# Minibinder design against a Roadblock/lc7 family protein

The target is a Roadblock/lc7 family protein from Marinobacter lipolyticus.

Target sequence: MTDTAMAMGSALVAECTESLDTMLAETNGMIMGMIATSDGFVVASVTAPGRNVDPNRIAAMASSGHALGETVANELAHGKCNNVIIDTDQLSIVFLSVPDTDDSPLILGVAATKSVSLGTVLYGAKHCTKRISETVNTTV

Starting binder: SSIAKRLKAFLTALLENAKDDDVITIKLSASDIDDDKKFKALKKAFKELADDFKEQFNDSSKPSIIIISISS

Co-folded model of the target and the binder:
């Protein structure tokens, strides 16, 4: 691993962390946000104060949810999966792909309390994926 | 079968964190769905797979309710 590759990896983590922090600050009721690779590795995660969420478990759901969504989209219309939503009595968890990362797919996962509407969560999450996509594609 | 494999992996990861008697709704949103017949068939297949999966985990007295919907 070269010094340049290490520096770019650290920059990606820092930029993802900043984007996640911004999303949580802008959207009350979000418990955590994380970025994972399509094979389930956590790139960055941010958790709201006083909350304890294991990002590795969310990353596993993100990876398998992404694979399911892509398989479904391929079967139906050669389209793409917009999002996968897990809606429980206690939490909403949303997975969205980061745009324009087909070579190294990145997935945003967000967990939020039921006090925030699903539409609000989706809006904040989508905005975050666009910021990360722009950062990833300009840093290279 | 590929969908069944992917769904099983997702549900396994999900249910590692689920509480007994949780109601869980899974929503998938996809663009460019242009065949309503295929869409309806896939929704039915997902419901059947979710029901089969629930029986695997909820053969005991502690069921989790899993509802899967697909939207465009």
């Amino acid at each position: 691993m070269t010094d340049t590759a290490m520096a770019m990896g650290s920059a990606l983590v820092a930029e993802c962390t900043e984007s996640l922090d911004t999303m949580l600050a802008e959207t009350n009721g979000m418990i955590m946000g994380m970025i994972a690779t399509s094979d389930g590795f956590v790139v960055a995660s941010v958790t709201a104060p006083g909350r304890n969420v294991d990002p590795n478990r969310i990353a596993a759901m993100a990876s398998s949810g992404h694979a399911l969504g892509e398989t479904v989209a391929n079967e139906l219309a050669h389209g793409k999966c917009n999002n996968v939503i897990i809606d429980t009595d206690q939490l909403s968890i949303v997975f969205l792909s980061v745009p324009d990362t087909d070579d190294s797919p990145l997935i945003l996962g967000v967990a939020a309390t039921k006090s925030v509407s699903l539409g609000t969560v989706l809006y904040g999450a989508k905005h975050c994926t666009k910021r990360i996509s722009e950062t990833v594609n300009t840093t290279v | 079968s590929s969908i069944a494999k992917r769904l099983k992996a997702f549900l396994t990861a999900l249910l590692e964190n689920a509480k007994d008697d949780d109601v869980i709704t899974i929503k998938l949103s996809a663009s460019d769905i242009d065949d309503d017949k295929k869409f309806k068939a896939l929704k039915k297949a997902f419901k059947e797979l979710a029901d089969d999966f629930k029986e695997q985990f909820n053969d005991s007295s502690k069921p989790s309710i899993i509802i899967i919907s697909i939207s465009s």

All structures and outcomes here are computed predictions, not experimental measurements.

## F10M

The F10M variant is a poorer predicted binder than the starting design, our initial template. In the binder's first helix, F10 rests against target M61, S64, G65, L68, V84 and I86. The variant cannot be placed reliably, but flexible methionine probably fills this broad, largely hydrophobic site less well than a ring.

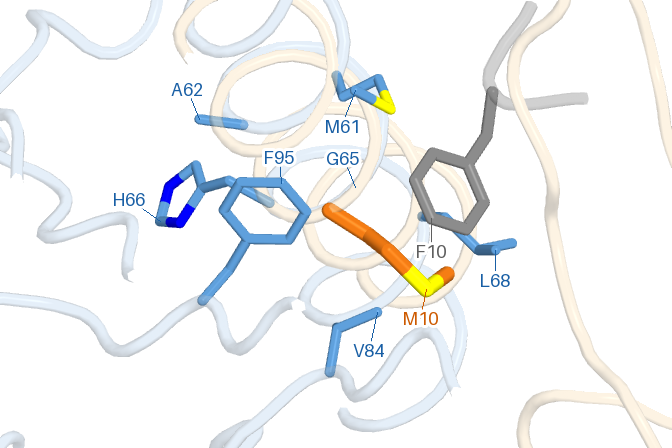
F10M overlaid on the template's pose near target M61, G65, L68 and V84, with the old side chain gray, the new one orange and target residues blue. In every panel, a dashed line is a polar contact in that particular model; a bond that most other predictions lack is treated as absent in the text.

## I3V and D34K

Together, I3V and D34K leave predicted binding essentially unchanged. In the first helix, I3 leans on target E75, whereas the shorter valine only grazes L68, T71 and E75. Binder loop position 34 skims target L76 with either charge. The template stays.

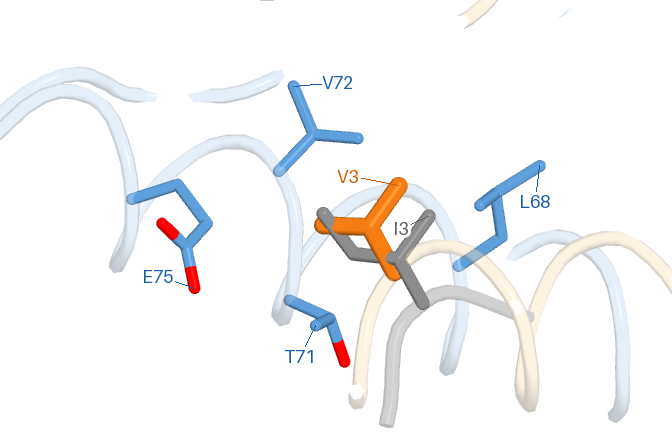
I3V beside target L68, T71, V72 and E75.

## L42M

L42M is expected to enhance affinity and becomes the template. In the binder's second helix, leucine contacts target V72 and L76, while methionine reaches E75 and L76. Its flexibility may suit this helical surface. Binder N17 also gains contact with target M61, and binder K38 with L76.

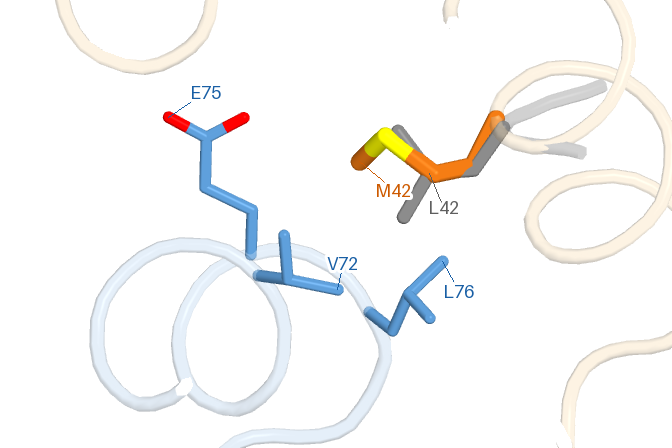
L42M beside target V72, E75 and L76.

## R6L and D34A

With R6L and D34A, predicted binding is much weaker, and the template is retained. First-helix R6 lies along target A67, L68 and T71, while loop residue D34 only brushes A77. Losing arginine's long reach is a plausible cause, but the variant's pose is uncertain and neither mutation is tested alone.

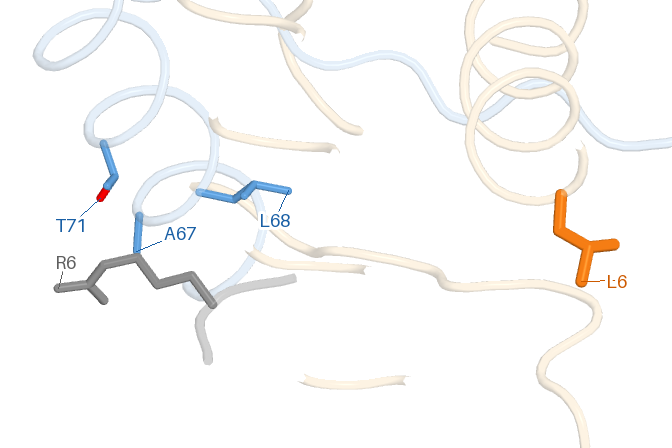
R6L overlaid on the template's pose near target A67, L68 and T71.

## A30L

A30L gives a better predicted binder and is carried forward. On the binder's first strand, alanine touches target A73, whereas leucine meets C81, probably filling more hydrophobic space beside the target's strand. Binder S29 gains a hydrogen bond to target N83. The gain comes despite binder F10 losing target M61 and V84, and binder D22 approaching the like-charged target D89.

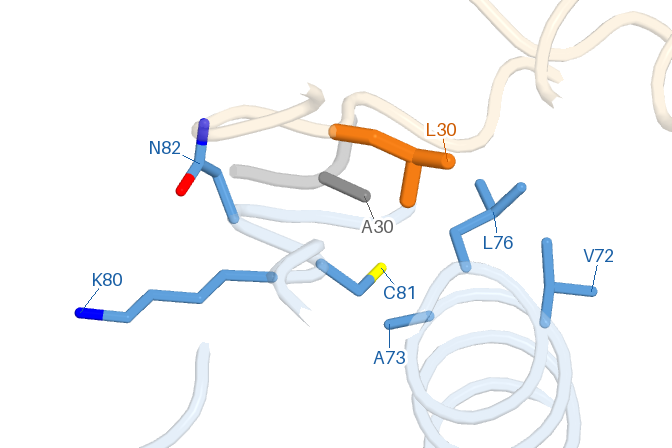
A30L among target V72, A73, L76 and C81.

## D22K and D32G

The calculation is indifferent to the loop mutations D22K and D32G, so neither is kept. K22 replaces the like-charge pairing with a backbone hydrogen bond to target D89, and position 32 remains marginal near target H78 and G79. Any benefit may be offset as binder D21 approaches D89 and binder N17 loses its hydrogen bond to target R57.

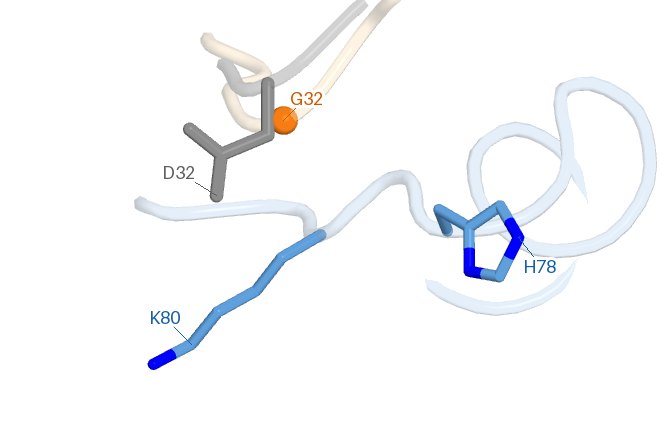
D32G near target H78 and K80.

## D20K

D20K makes no appreciable difference to predicted binding, and the template stands. Neither side chain at this loop position engages the target consistently, which likely explains why reversing the charge is tolerated.

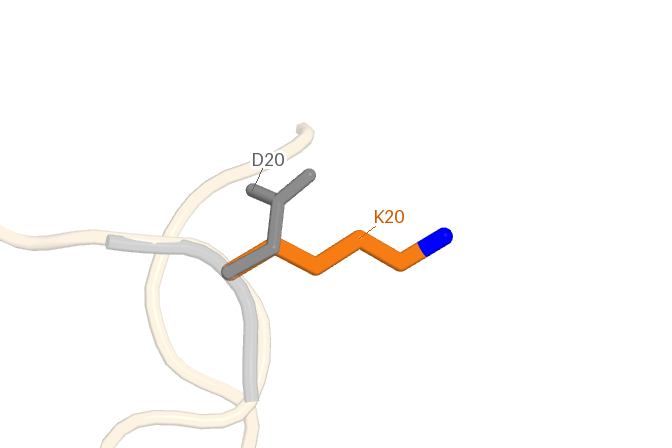
D20K, with no target residue close enough to draw.

## S29G

Predicted affinity holds steady with S29G, which is not adopted. Glycine gives up serine's hydrogen bond to target N83 but preserves backbone pairing with N82 and N83. This strand position seems to work mainly through its backbone.

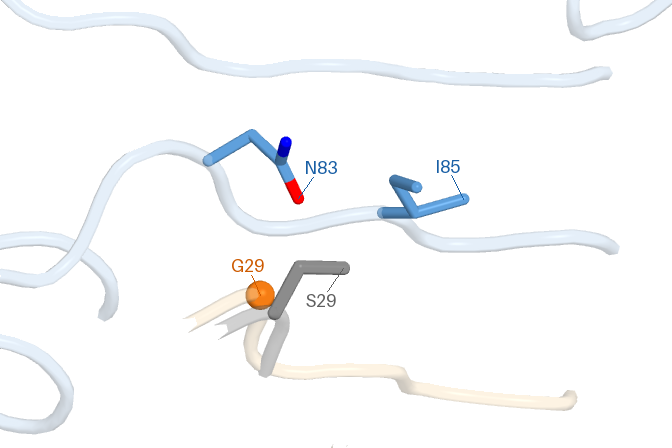
S29G beside target N83 and I85.

## D20K, L28I and S29G

The variant combining D20K, L28I and S29G is expected to be a stronger binder and becomes the template. K20 stays clear of the target, and G29 keeps the strand pairing, with a further backbone hydrogen bond to target N83. L28 touches target L68 and V84, but I28 retains only L68.

D20K and S29G are each neutral alone, which points to L28I or to the combination. Isoleucine's β-branched shape generally suits strands, though the contacts do not explain the gain.

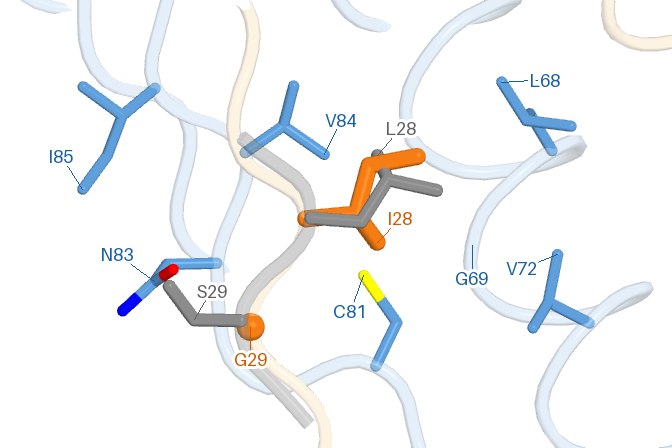
L28I and S29G near target L68, N83, V84 and I85.

## F10L

F10L is disfavored by the calculation and is dropped. The ring spans target S64, G65, L68 and I86, while leucine contacts only S64. Hydrophobicity alone appears insufficient here.

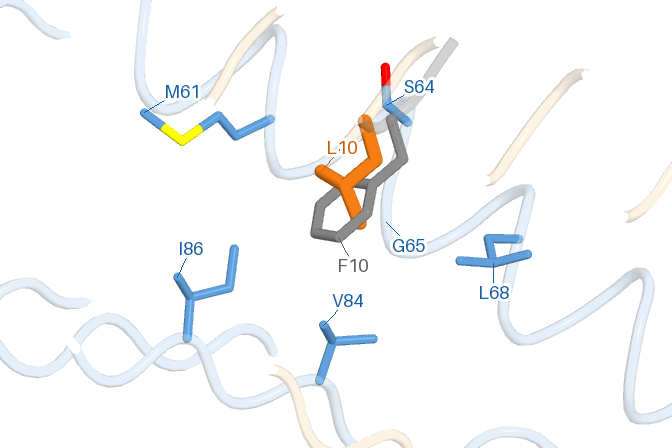
F10L near target S64, G65, L68 and I86.

## F10T

F10T is expected to reduce affinity sharply, so phenylalanine stays. The small, polar threonine touches target A67 and L68 but misses S64, G65 and I86. Contacts shift along the binder's first helix, with R6 losing target A67 and L68. As with methionine and leucine, the missing ring is the likely problem.

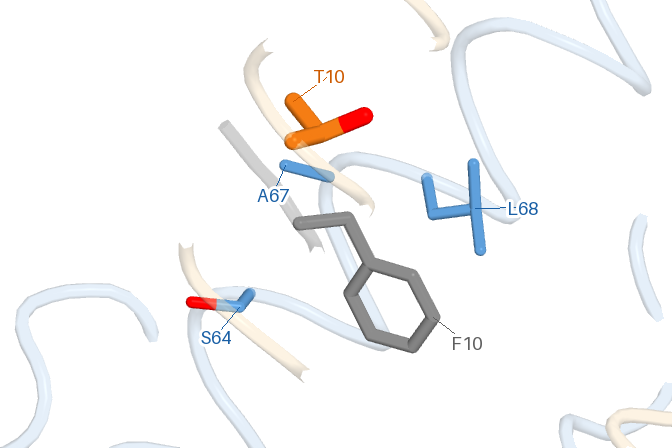
F10T near target S64, A67 and L68, with the template overlaid on the variant's pose.

## A13D

A13D is about as good a predicted binder as the template, which is retained. This first-helix position keeps its contacts with target A60 and M61, and aspartate adds a hydrogen bond to S64. The cost of desolvating a charge may cancel that benefit.

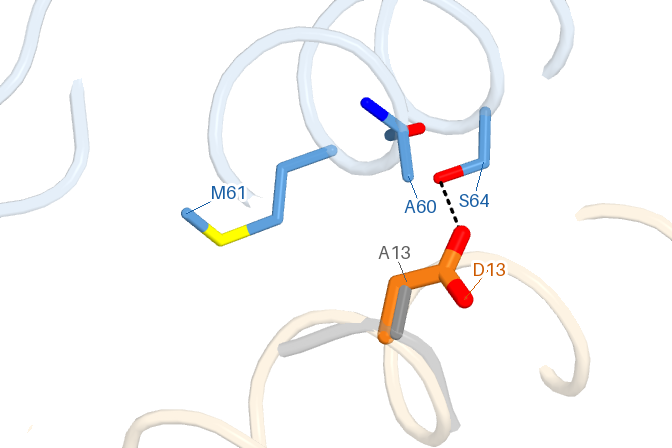
A13D beside target A60, M61 and S64.

## A9V and I28Q

A9V with I28Q yields a far poorer predicted binder and is discarded. In the template, first-helix A9 only grazes target S64, while I28 sits against L68. No dependable pose emerges for the variant. Polar glutamine could disrupt the hydrophobic contact, and valine is a weaker helix former than alanine, but their effects cannot be separated.

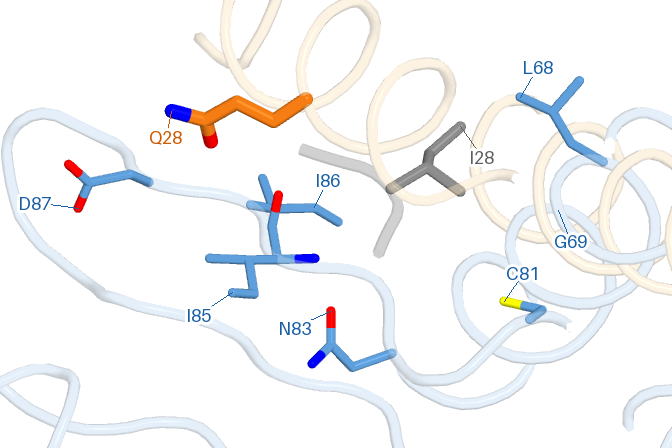
I28Q overlaid on the template's pose near target L68, G69 and I85.

## I26M and F46Y

Predicted binding is far weaker with I26M and F46Y, and neither is kept. On the strand, I26 skims target I85, whereas methionine contacts I86. In the second helix, F46 touches target L68 and V72, but tyrosine keeps only V72. Placing a hydroxyl at this hydrophobic patch may be costly, as may losing a β-branched strand residue.

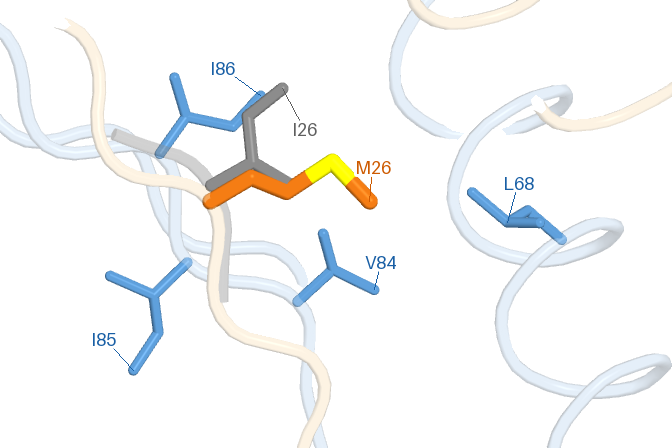
I26M near target L68, V84, I85 and I86.

## A18L and D32G

A18L together with D32G is favored by the calculation and becomes the template. In the loop after the first helix, leucine reaches target M61, where alanine makes no lasting contact. G32 loses aspartate's backbone hydrogen bond to target H78, while binder N17 gains one to R57. The added hydrophobic contact may help, although A18L is not tested alone.

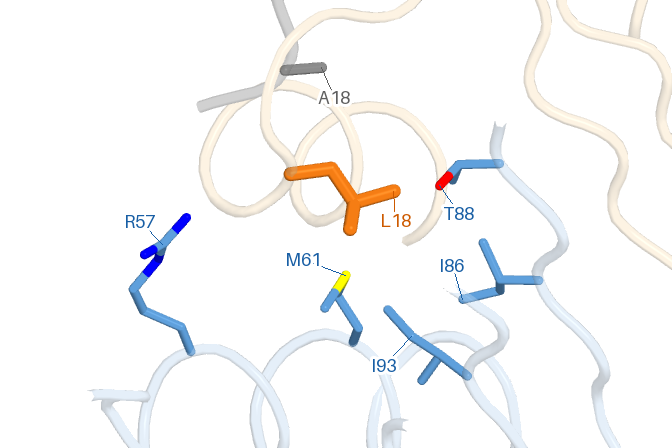
A18L near target R57, M61, I86 and T88.

## N17E and T25I

N17E and T25I are together expected to enhance affinity, and both are kept. At the end of the first helix, E17 retains contact with target R57 and M61 and trades the backbone hydrogen bond to R57 for a salt bridge. I25 preserves threonine's backbone pairing with target D87. Binder D21 gains contact with target T88 and Q90, while binder L18 loses M61. Charge complementarity and a better strand residue could both contribute.

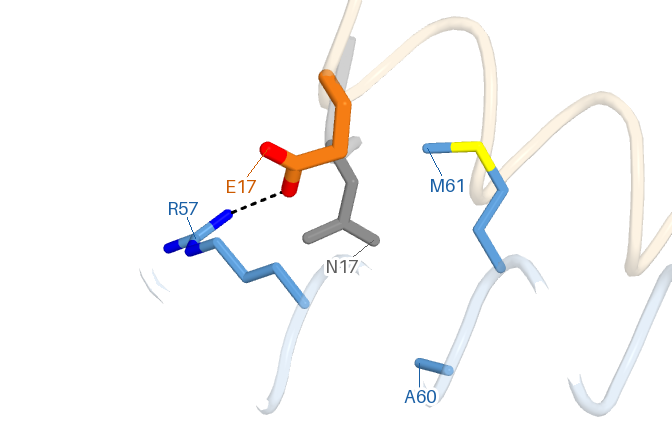
N17E beside target R57, A60 and M61.

## Overall best design

Final binder: SSIAKRLKAFLTALLEELKKDDVIIIKIGLSGIDDDKKFKAMKKAFKELADDFKEQFNDSSKPSIIIISISS

This design carries N17E, A18L, D20K, T25I, L28I, S29G, A30L, D32G and L42M. It is a far better predicted binder than the start, with a confidently modelled interface.

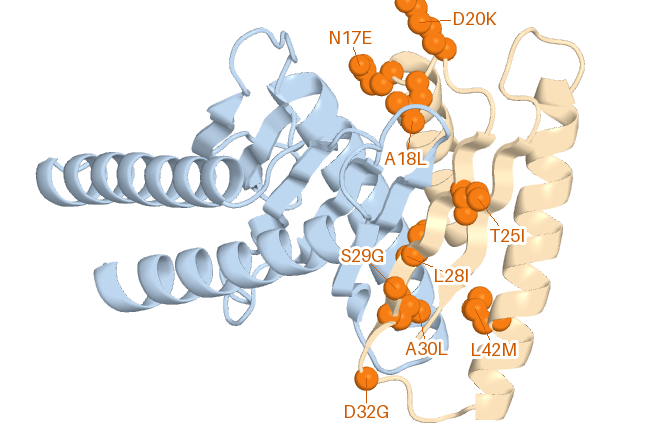
The final complex, with the target pale blue, the binder pale orange and changed side chains as orange spheres.

## What this target wants from a binder

The predictions favor a binder strand that pairs with the target backbone between K80 and D89, supported by hydrophobic side chains. Binder F10 covers target S64, G65, L68, V84 and I86, and is preferred over methionine, leucine and threonine. On the strand, binder I26 meets target I86, I28 meets L68 and V84, and L30 meets G69 and C81. From the second helix, binder M42 and F46 together cover target L68, V72, E75 and L76.

At the edges, the favored design has a long arginine at binder position 6 along target A67, L68 and T71, and glutamate at 17 facing target R57. Binder positions 13, 20 and 29 tolerate the changes tried.

The calculations argue against replacing the ring at position 10. They also suggest avoiding added polarity at 28 or 46 and a shorter side chain at 6, although those warnings rest on paired mutations.